Biochemist: What surface of the target does the binder cover?

Structural biologist: A mostly helical patch, with hydrophobic and basic side chains, on an AraC/XylS-type helix-turn-helix domain protein from Alteromonadaceae. All structures and binding effects here come from computation, with nothing measured.

Biochemist: The target sequence is: MFKVFKELPHVLESDVRTIATINTRLNQALNWAQDNLHLGVTTDDLAQQAYLTRSTFDRHFRQTMQTSPHVWLTAIKLEKAKALLISSQLTIETIAKSCGYISALSLRISFKKQLGITPGQFRKQHCA

The starting design, a 63-residue minibinder, is: SLSLSRLSLSLSRLLTSQYRAQFGDDDDDEDAFREIARAAARAEEEPERTLAFFREVYFALNQ

Co-folded model of the target and the binder:
Amino acid sequence: MFKVFKELPHVLESDVRTIATINTRLNQALNWAQDNLHLGVTTDDLAQQAYLTRSTFDRHFRQTMQTSPHVWLTAIKLEKAKALLISSQLTIETIAKSCGYISALSLRISFKKQLGITPGQFRKQHCA
Amino acid sequence: SLSLSRLSLSLSRLLTSQYRAQFGDDDDDEDAFREIARAAARAEEEPERTLAFFREVYFALNQ
Repeated sequence: MFKVFKELPHVLESDVRTIATINTRLNQALNWAQDNLHLGVTTDDLAQQAYLTRSTFDRHFRQTMQTSPHVWLTAIKLEKAKALLISSQLTIETIAKSCGYISALSLRISFKKQLGITPGQFRKQHCA
Repeated sequence: SLSLSRLSLSLSRLLTSQYRAQFGDDDDDEDAFREIARAAARAEEEPERTLAFFREVYFALNQ
């Protein structure tokens, strides 16, 4: 009984260190993605940056972020597009590429699905 | 060749139709339809690019 109680803190400490390492790697992957959206970041790229398999990455991401990697990537690409629409006179095509969309059309579709308006309509509403 | 150009035109019409079905009529979308048509027109010269573009548009519309 005495030896069993001594081993419990060691097991708990090992689990805590493992979780902390995974959280650090996750945060590094998220920061990397935000700085490299123009490269066309995929969910596989996120997992690779976190040094995790895709299945392990997806599980920990959902536990930590309360959303899927795909939904999260879509959200940060869209937030960057909104910021550029307001702060610059860049073309929709240039903004799309900067945010990691393959084309202006891909950005337009994502924008209409999420916001119900086109990027051009969004810019007019916020720059007038 | 008959197949790639005709397939690309058929896909462009399908994608344009799916876009309108999902989002309705919007005067601001004429540039989108030009982009789809332009991709179809380049299919013989840039077949892999055209395919990648159509695949991405289809995925974005159908998710």

The first step is L11I/T50S/L61F. What do the original residues touch?

Structural biologist: Binder Leu11 and Thr50 have no steady target contact. Leu61, in helix 3, rests on target Ile109 and hydrogen bonds through its backbone to target Lys113. The variant ranks worse than the start, with no reliable pose, and I can't separate the three mutations.

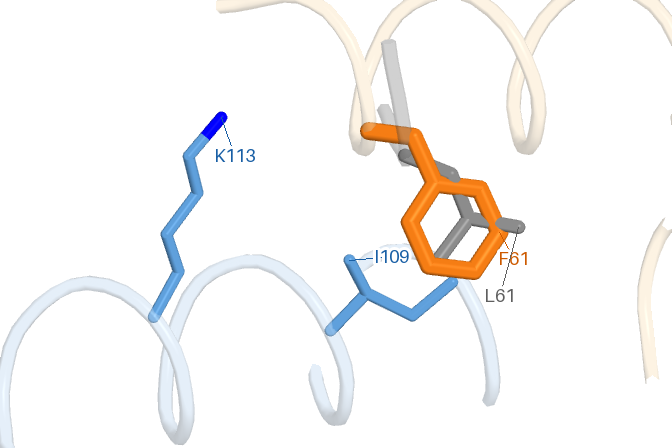
L61F beside target Ile109 and Lys113, with the old side chain gray, the new one orange and target residues blue. Dashes in these pictures mark polar contacts in a single prediction; the text follows the consensus of the predictions, so the two can differ.

Biochemist: What about L61K/N62F?

Structural biologist: Leu61 has those same contacts, and neighboring Asn62 only grazes target Lys113. Predicted affinity is lower, and the binder's placement is uncertain. A lysine may sit poorly between hydrophobic Ile109 and positively charged Lys113, though N62F could also contribute.

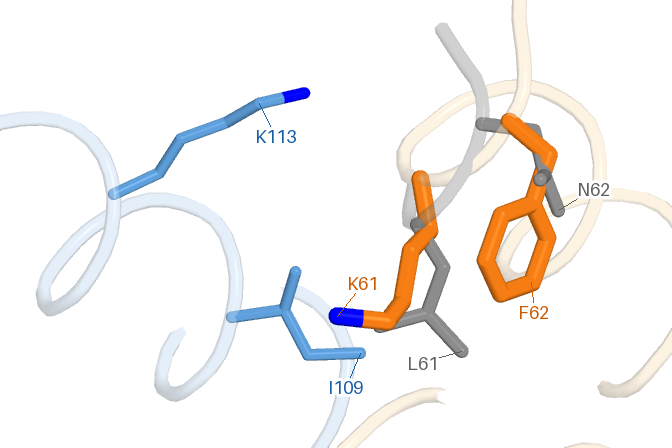
L61K and N62F with target Ile109 and Lys113.

Biochemist: And L61F alone?

Structural biologist: Again this replaces the leucine touching target Ile109 and Lys113, and the modelled interaction gets weaker. Phe61 still meets Ile109 but lacks the backbone bond to Lys113, while binder Glu35 gains contacts with target Ala104. In this sequence, the ring may nudge the end of the helix out of position.

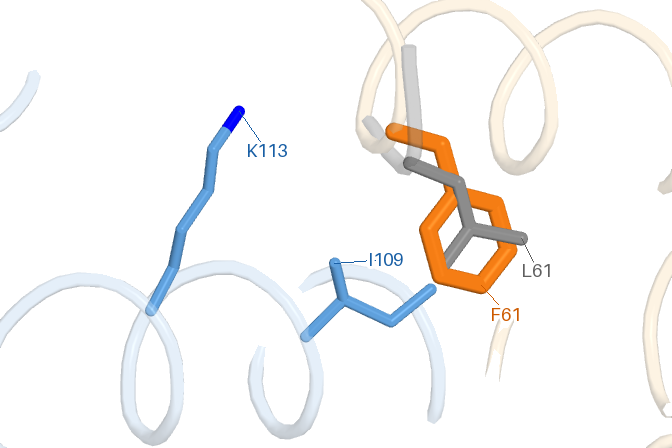
L61F near target Ile109 and Lys113.

Biochemist: What does E30D do?

Structural biologist: Glu30, in binder helix 2, makes no lasting contact with the target. The design ranks about the same, and the mutation isn't kept. Aspartate makes no contact either and preserves the charge, so little is likely to change.

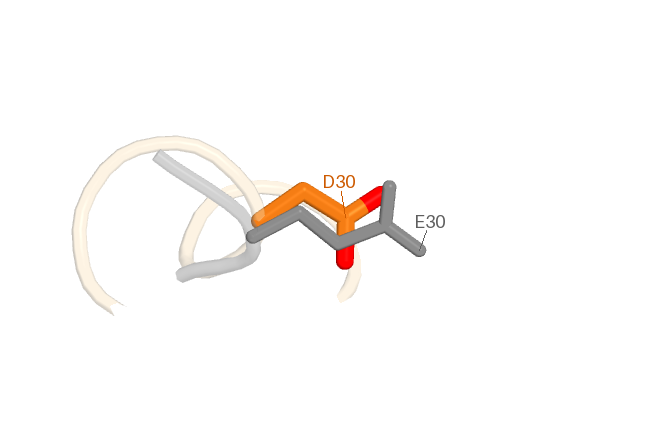
E30D, with no target residue near enough to draw.

Biochemist: Further along that helix comes I36F.

Structural biologist: Ile36 leans against target Leu105. This mutation is expected to reduce affinity greatly, and no dependable pose emerges. Several binder side chains crowd around Leu105, so I suspect there is little room for a rigid ring here.

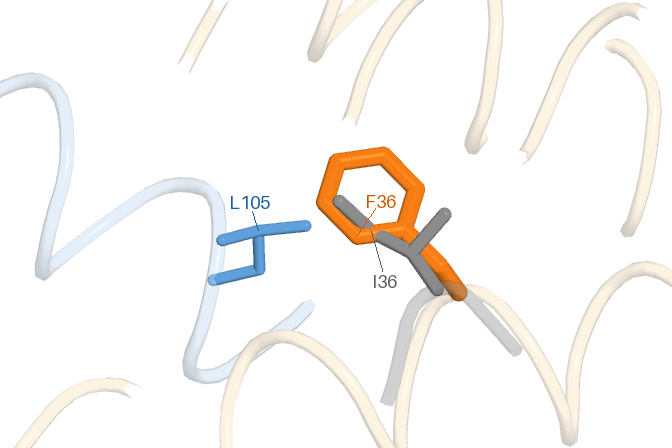
I36F next to target Leu105.

Biochemist: How does Y19D/D28H/F53H fare?

Structural biologist: Tyr19, in helix 1, covers target Leu105 and Ile109. Asp28, in helix 2, hydrogen bonds to target Thr118 and, through backbone, Arg108, and also touches Gln121. Phe53, in helix 3, lies on target Ser103 and Leu105. The variant ranks far worse and can't be placed with confidence. More polar groups probably shield the hydrophobic patch poorly, but any of the three mutations could matter.

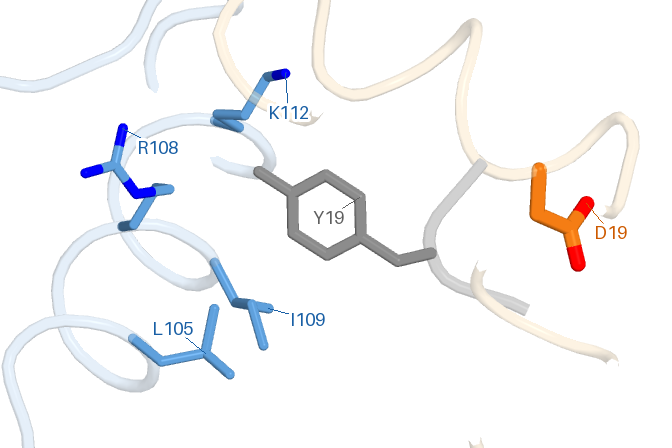
Y19D, with the variant superimposed on the earlier design's pose, near target Leu105, Arg108, Ile109 and Lys112.

Biochemist: What happens with A32L/E35A?

Structural biologist: In helix 2, Ala32 just brushes target Leu105 and Arg108, while Glu35 lies against Leu105 and hydrogen bonds to its backbone. Predicted affinity is lower, with the pose in doubt. Alanine can't supply that side-chain bond, and leucine may crowd the interface; either could explain it.

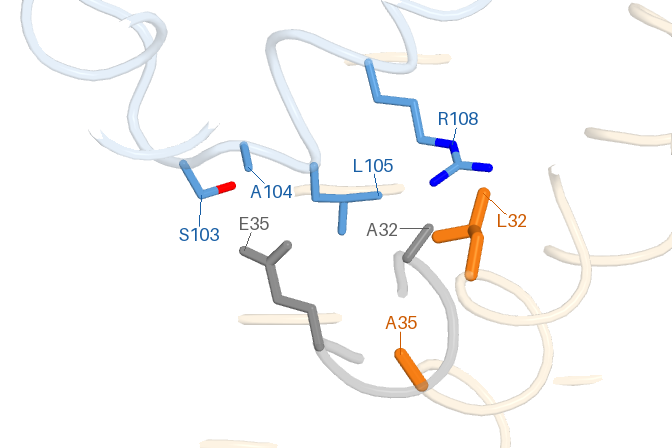
A32L and E35A with target Ser103, Ala104, Leu105 and Arg108.

Biochemist: And D28R by itself?

Structural biologist: It replaces the aspartate that contacts target Arg108, Thr118 and Gln121. The modelled interaction gets weaker, leaving no trustworthy pose. Reversing the charge beside Arg108 plausibly introduces repulsion, and the longer side chain may not reproduce the Thr118 bond.

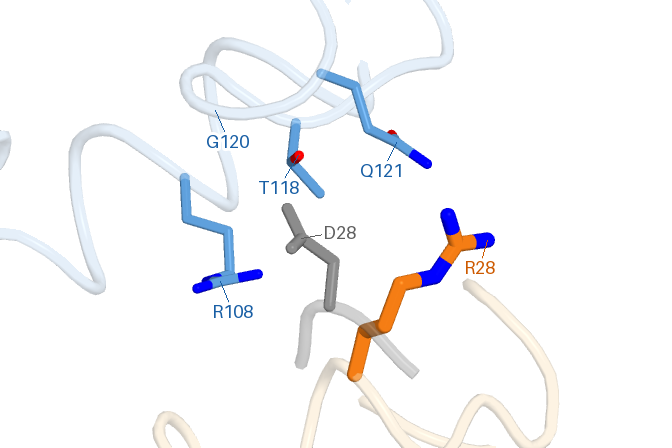
D28R among target Arg108, Thr118, Gly120 and Gln121.

Biochemist: How about D28I/F53S?

Structural biologist: That changes the same aspartate, along with the ring lying on target Ser103 and Leu105. Predicted affinity is far lower, and the pose is unresolved. Isoleucine has no side-chain hydrogen bonding, and serine offers Leu105 little cover, though I can't divide the loss between them. The starting sequence remains the best design so far.

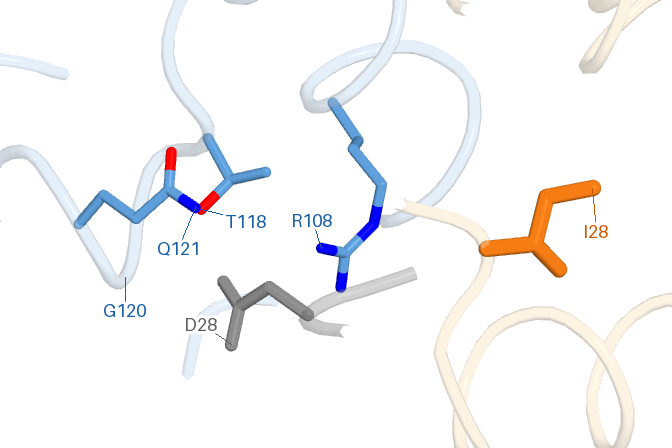
D28I, with the variant overlaid on the earlier design's pose, near target Arg108, Thr118, Gly120 and Gln121.

Biochemist: Next is F59D/A60V, in helix 3.

Structural biologist: Phe59 hardly reaches target His70. Ala60 sits on target Ile109 and makes a backbone hydrogen bond to Lys113. The modelled interaction gets stronger, making this the best design so far.

Asp59 has no steady contact, whereas Val60 keeps alanine's contacts and adds target Ser106. Binder Glu56 gains contact with target Tyr101 and bonds to the backbones of Ile102 and Ser103, although binder Asp28 loses its packing against Thr118. Valine may fill spare room and settle the helix, but F59D could share the credit.

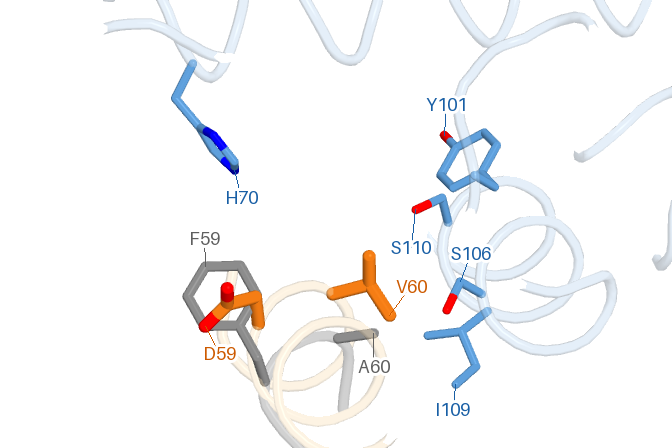
A60V and F59D with target His70, Tyr101, Ser106, Ile109 and Ser110.

Biochemist: What does S8G do on that background?

Structural biologist: Ser8, in helix 1, has no persistent target contact. Predicted affinity is essentially unchanged, so serine stays. Glycine also makes no contact, and any cost to the helix doesn't show in the ranking.

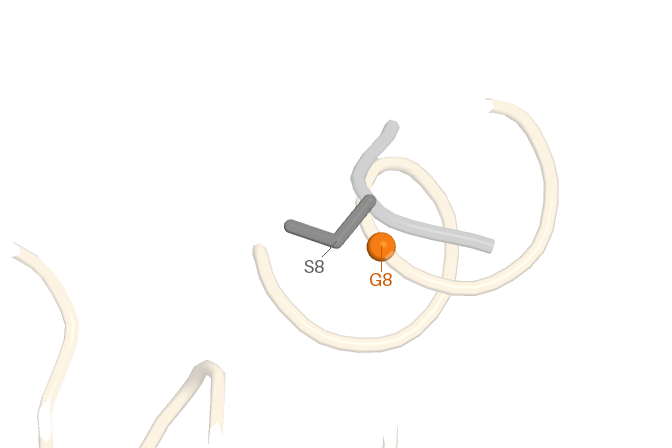
S8G, with no target residue within drawing range.

Biochemist: Then comes S12A/L14S/L61F.

Structural biologist: Ser12 and Leu14, in helix 1, don't steadily touch the target, and Leu61 still contacts target Ile109 and Lys113. This combination is expected to enhance affinity, and all three mutations carry forward.

Ala12 and Ser14 stay off the interface. Phe61 packs against Ile109 and this time keeps the backbone bond to Lys113. Binder Val60 gains target Ser110, while Tyr19 loses a hydrogen bond it had acquired to target Lys112. Since L61F alone ranks worse in the starting sequence, its effect may depend on Val60 or other changes, or the helix 1 mutations may supply the gain.

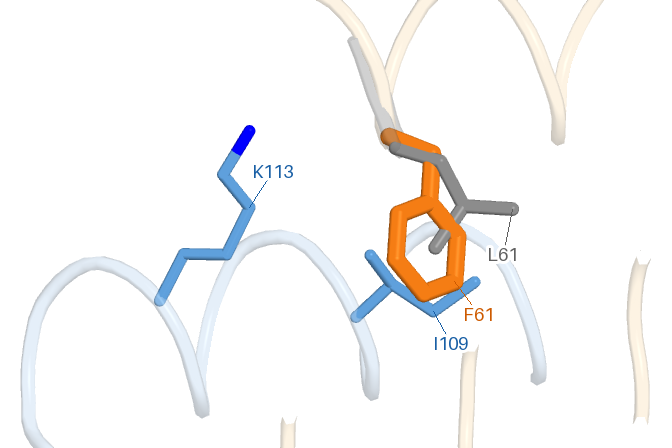
L61F alongside target Ile109 and Lys113.

Biochemist: What about T16S/V60A/F61L?

Structural biologist: Thr16 has no regular target contact. Val60 touches target Ile109 and Ser110, Phe61 touches Ile109, and both make backbone bonds to Lys113. This ranks far worse than the best design so far.

Ser16 makes no contact, and Ala60 and Leu61 retain the Ile109 and Lys113 contacts, but Ser110 is lost. Binder Glu35 also stops packing against target Leu105, though Tyr19 regains its Lys112 bond. The larger pair probably fills this surface better, but the contact changes are modest for such a drop, and T16S may contribute.

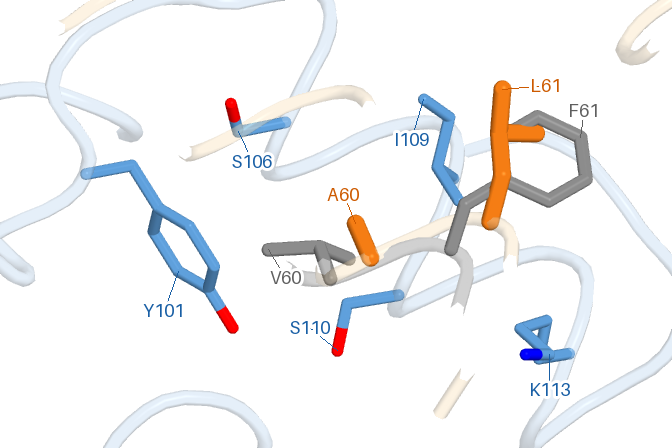
V60A and F61L with target Tyr101, Ser106, Ile109, Ser110 and Lys113.

Biochemist: What follows from D29A?

Structural biologist: Asp29, in helix 2, forms a salt bridge with target Lys112. Predicted affinity is higher with alanine, so this becomes the best design so far.

Ala29 has no steady target contact. However, binder Tyr19 now packs against target Leu105, Asp27 hydrogen bonds to target Gln121, and Asp28 trades packing on Gln121 for Arg108. Removing one charge from a crowded acidic stretch may let its neighbors settle, and alanine suits a helix. A salt bridge isn't necessarily a net benefit.

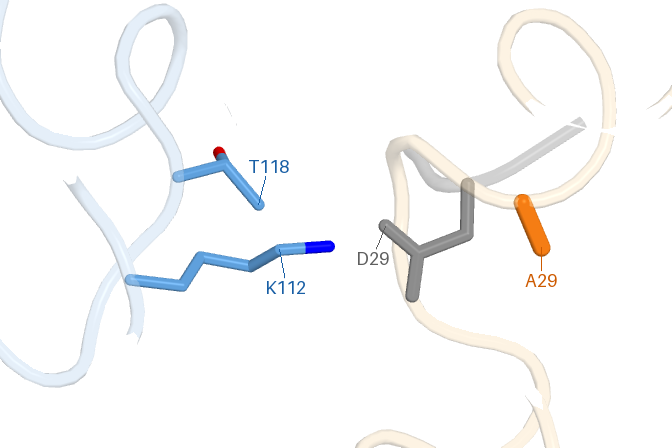
D29A near target Lys112 and Thr118.

Biochemist: And Y19L?

Structural biologist: Tyr19 now spans target Leu105 and Ile109 and hydrogen bonds to Lys112. The modelled interaction gets much weaker, so tyrosine stays.

Leu19 reaches only Ile109. Binder Asp26 loses its Lys112 salt bridge, Asp27 its Gln121 bond and Asp28 its packing against Arg108. New contacts from binder Gln22 to Lys112, Phe23 to Arg108 and Asp26 to Gln121 apparently don't compensate. Hydrophobicity alone seems insufficient here; tyrosine's reach and hydroxyl probably help organize the region.

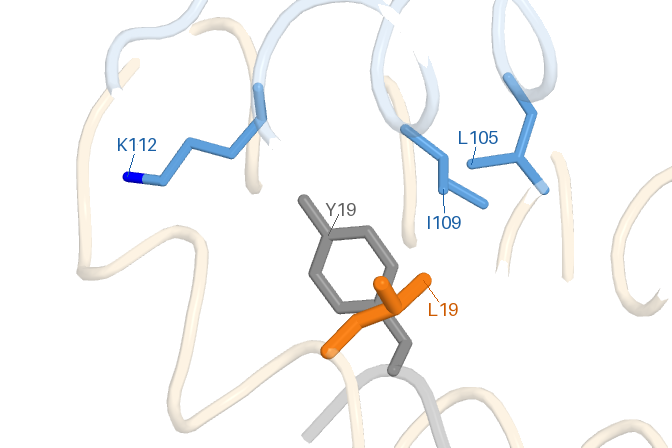
Y19L with target Leu105, Ile109 and Lys112.

Biochemist: How does D27E/D28T/E35V do?

Structural biologist: Asp27, in the loop, bonds to target Gln121. Asp28 now forms salt bridges with target Arg108 and Lys112 and touches Thr118. Glu35 rests on target Leu105 and bonds to its backbone and that of Ala104. The set is expected to reduce affinity sharply and isn't kept.

Glu27 has no steady contact, Thr28 only skims Lys112, and Val35 touches Leu105 without the hydrogen bonds. Binder Tyr19 and Val57 also lose Leu105. Giving up several polar anchors together likely loosens the hydrophobic packing too.

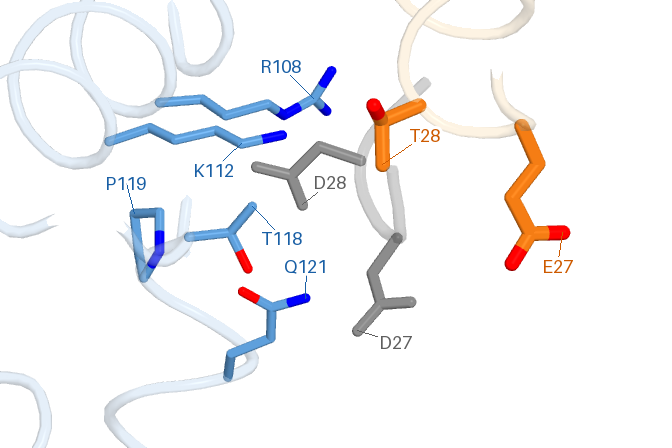
D28T and D27E with target Arg108, Lys112, Thr118, Pro119 and Gln121.

Biochemist: Which design comes out best overall?

Structural biologist: The one carrying S12A/L14S/D29A/F59D/A60V/L61F. It ranks far better than the start and has a confidently predicted interface, though whether it really binds is unknown. Its sequence is: SLSLSRLSLSLARSLTSQYRAQFGDDDDAEDAFREIARAAARAEEEPERTLAFFREVYDVFNQ

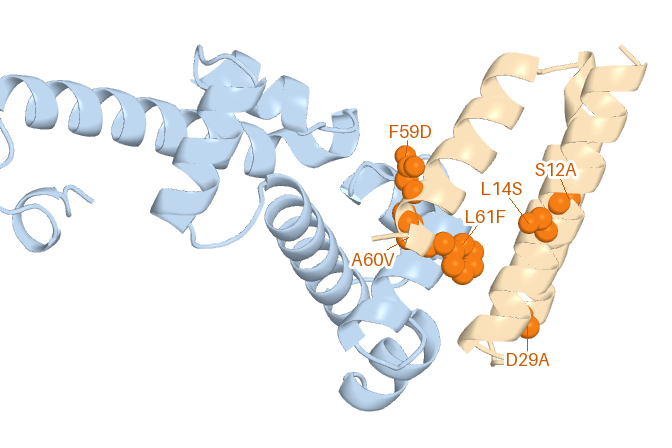
The whole final complex, with the target pale blue, the binder pale orange and side chains that differ from the start as orange spheres.

Biochemist: So what does this target want from a binder?

Structural biologist: The predictions favor close hydrophobic cover of target Leu105 and Ile109. Binder Ile36, Phe53 and Val57 meet Leu105, while Phe23, Val60 and Phe61 meet Ile109, and Tyr19 bridges both. Tyrosine is preferred at binder position 19 and isoleucine at 36. Valine at 60 and phenylalanine at 61 are supported as a pair, with their backbones bonded to target Lys113.

Around that center, the predictions favor well-placed acids. Binder Asp26, Asp28 and Asp31 pair with target Lys112 or Arg108, Asp27 bonds to target Gln121, and Glu35 and Glu56 bond to the target backbone from Ile102 to Leu105. At binder position 29, alanine does better than another acid.

They argue against leucine at 19, a bulky ring at 36 and a positive charge at 28. Less firmly, because those mutations come in groups, they also disfavor polar residues at 19 and 53, lysine at 61 and losing the carboxylate at 35.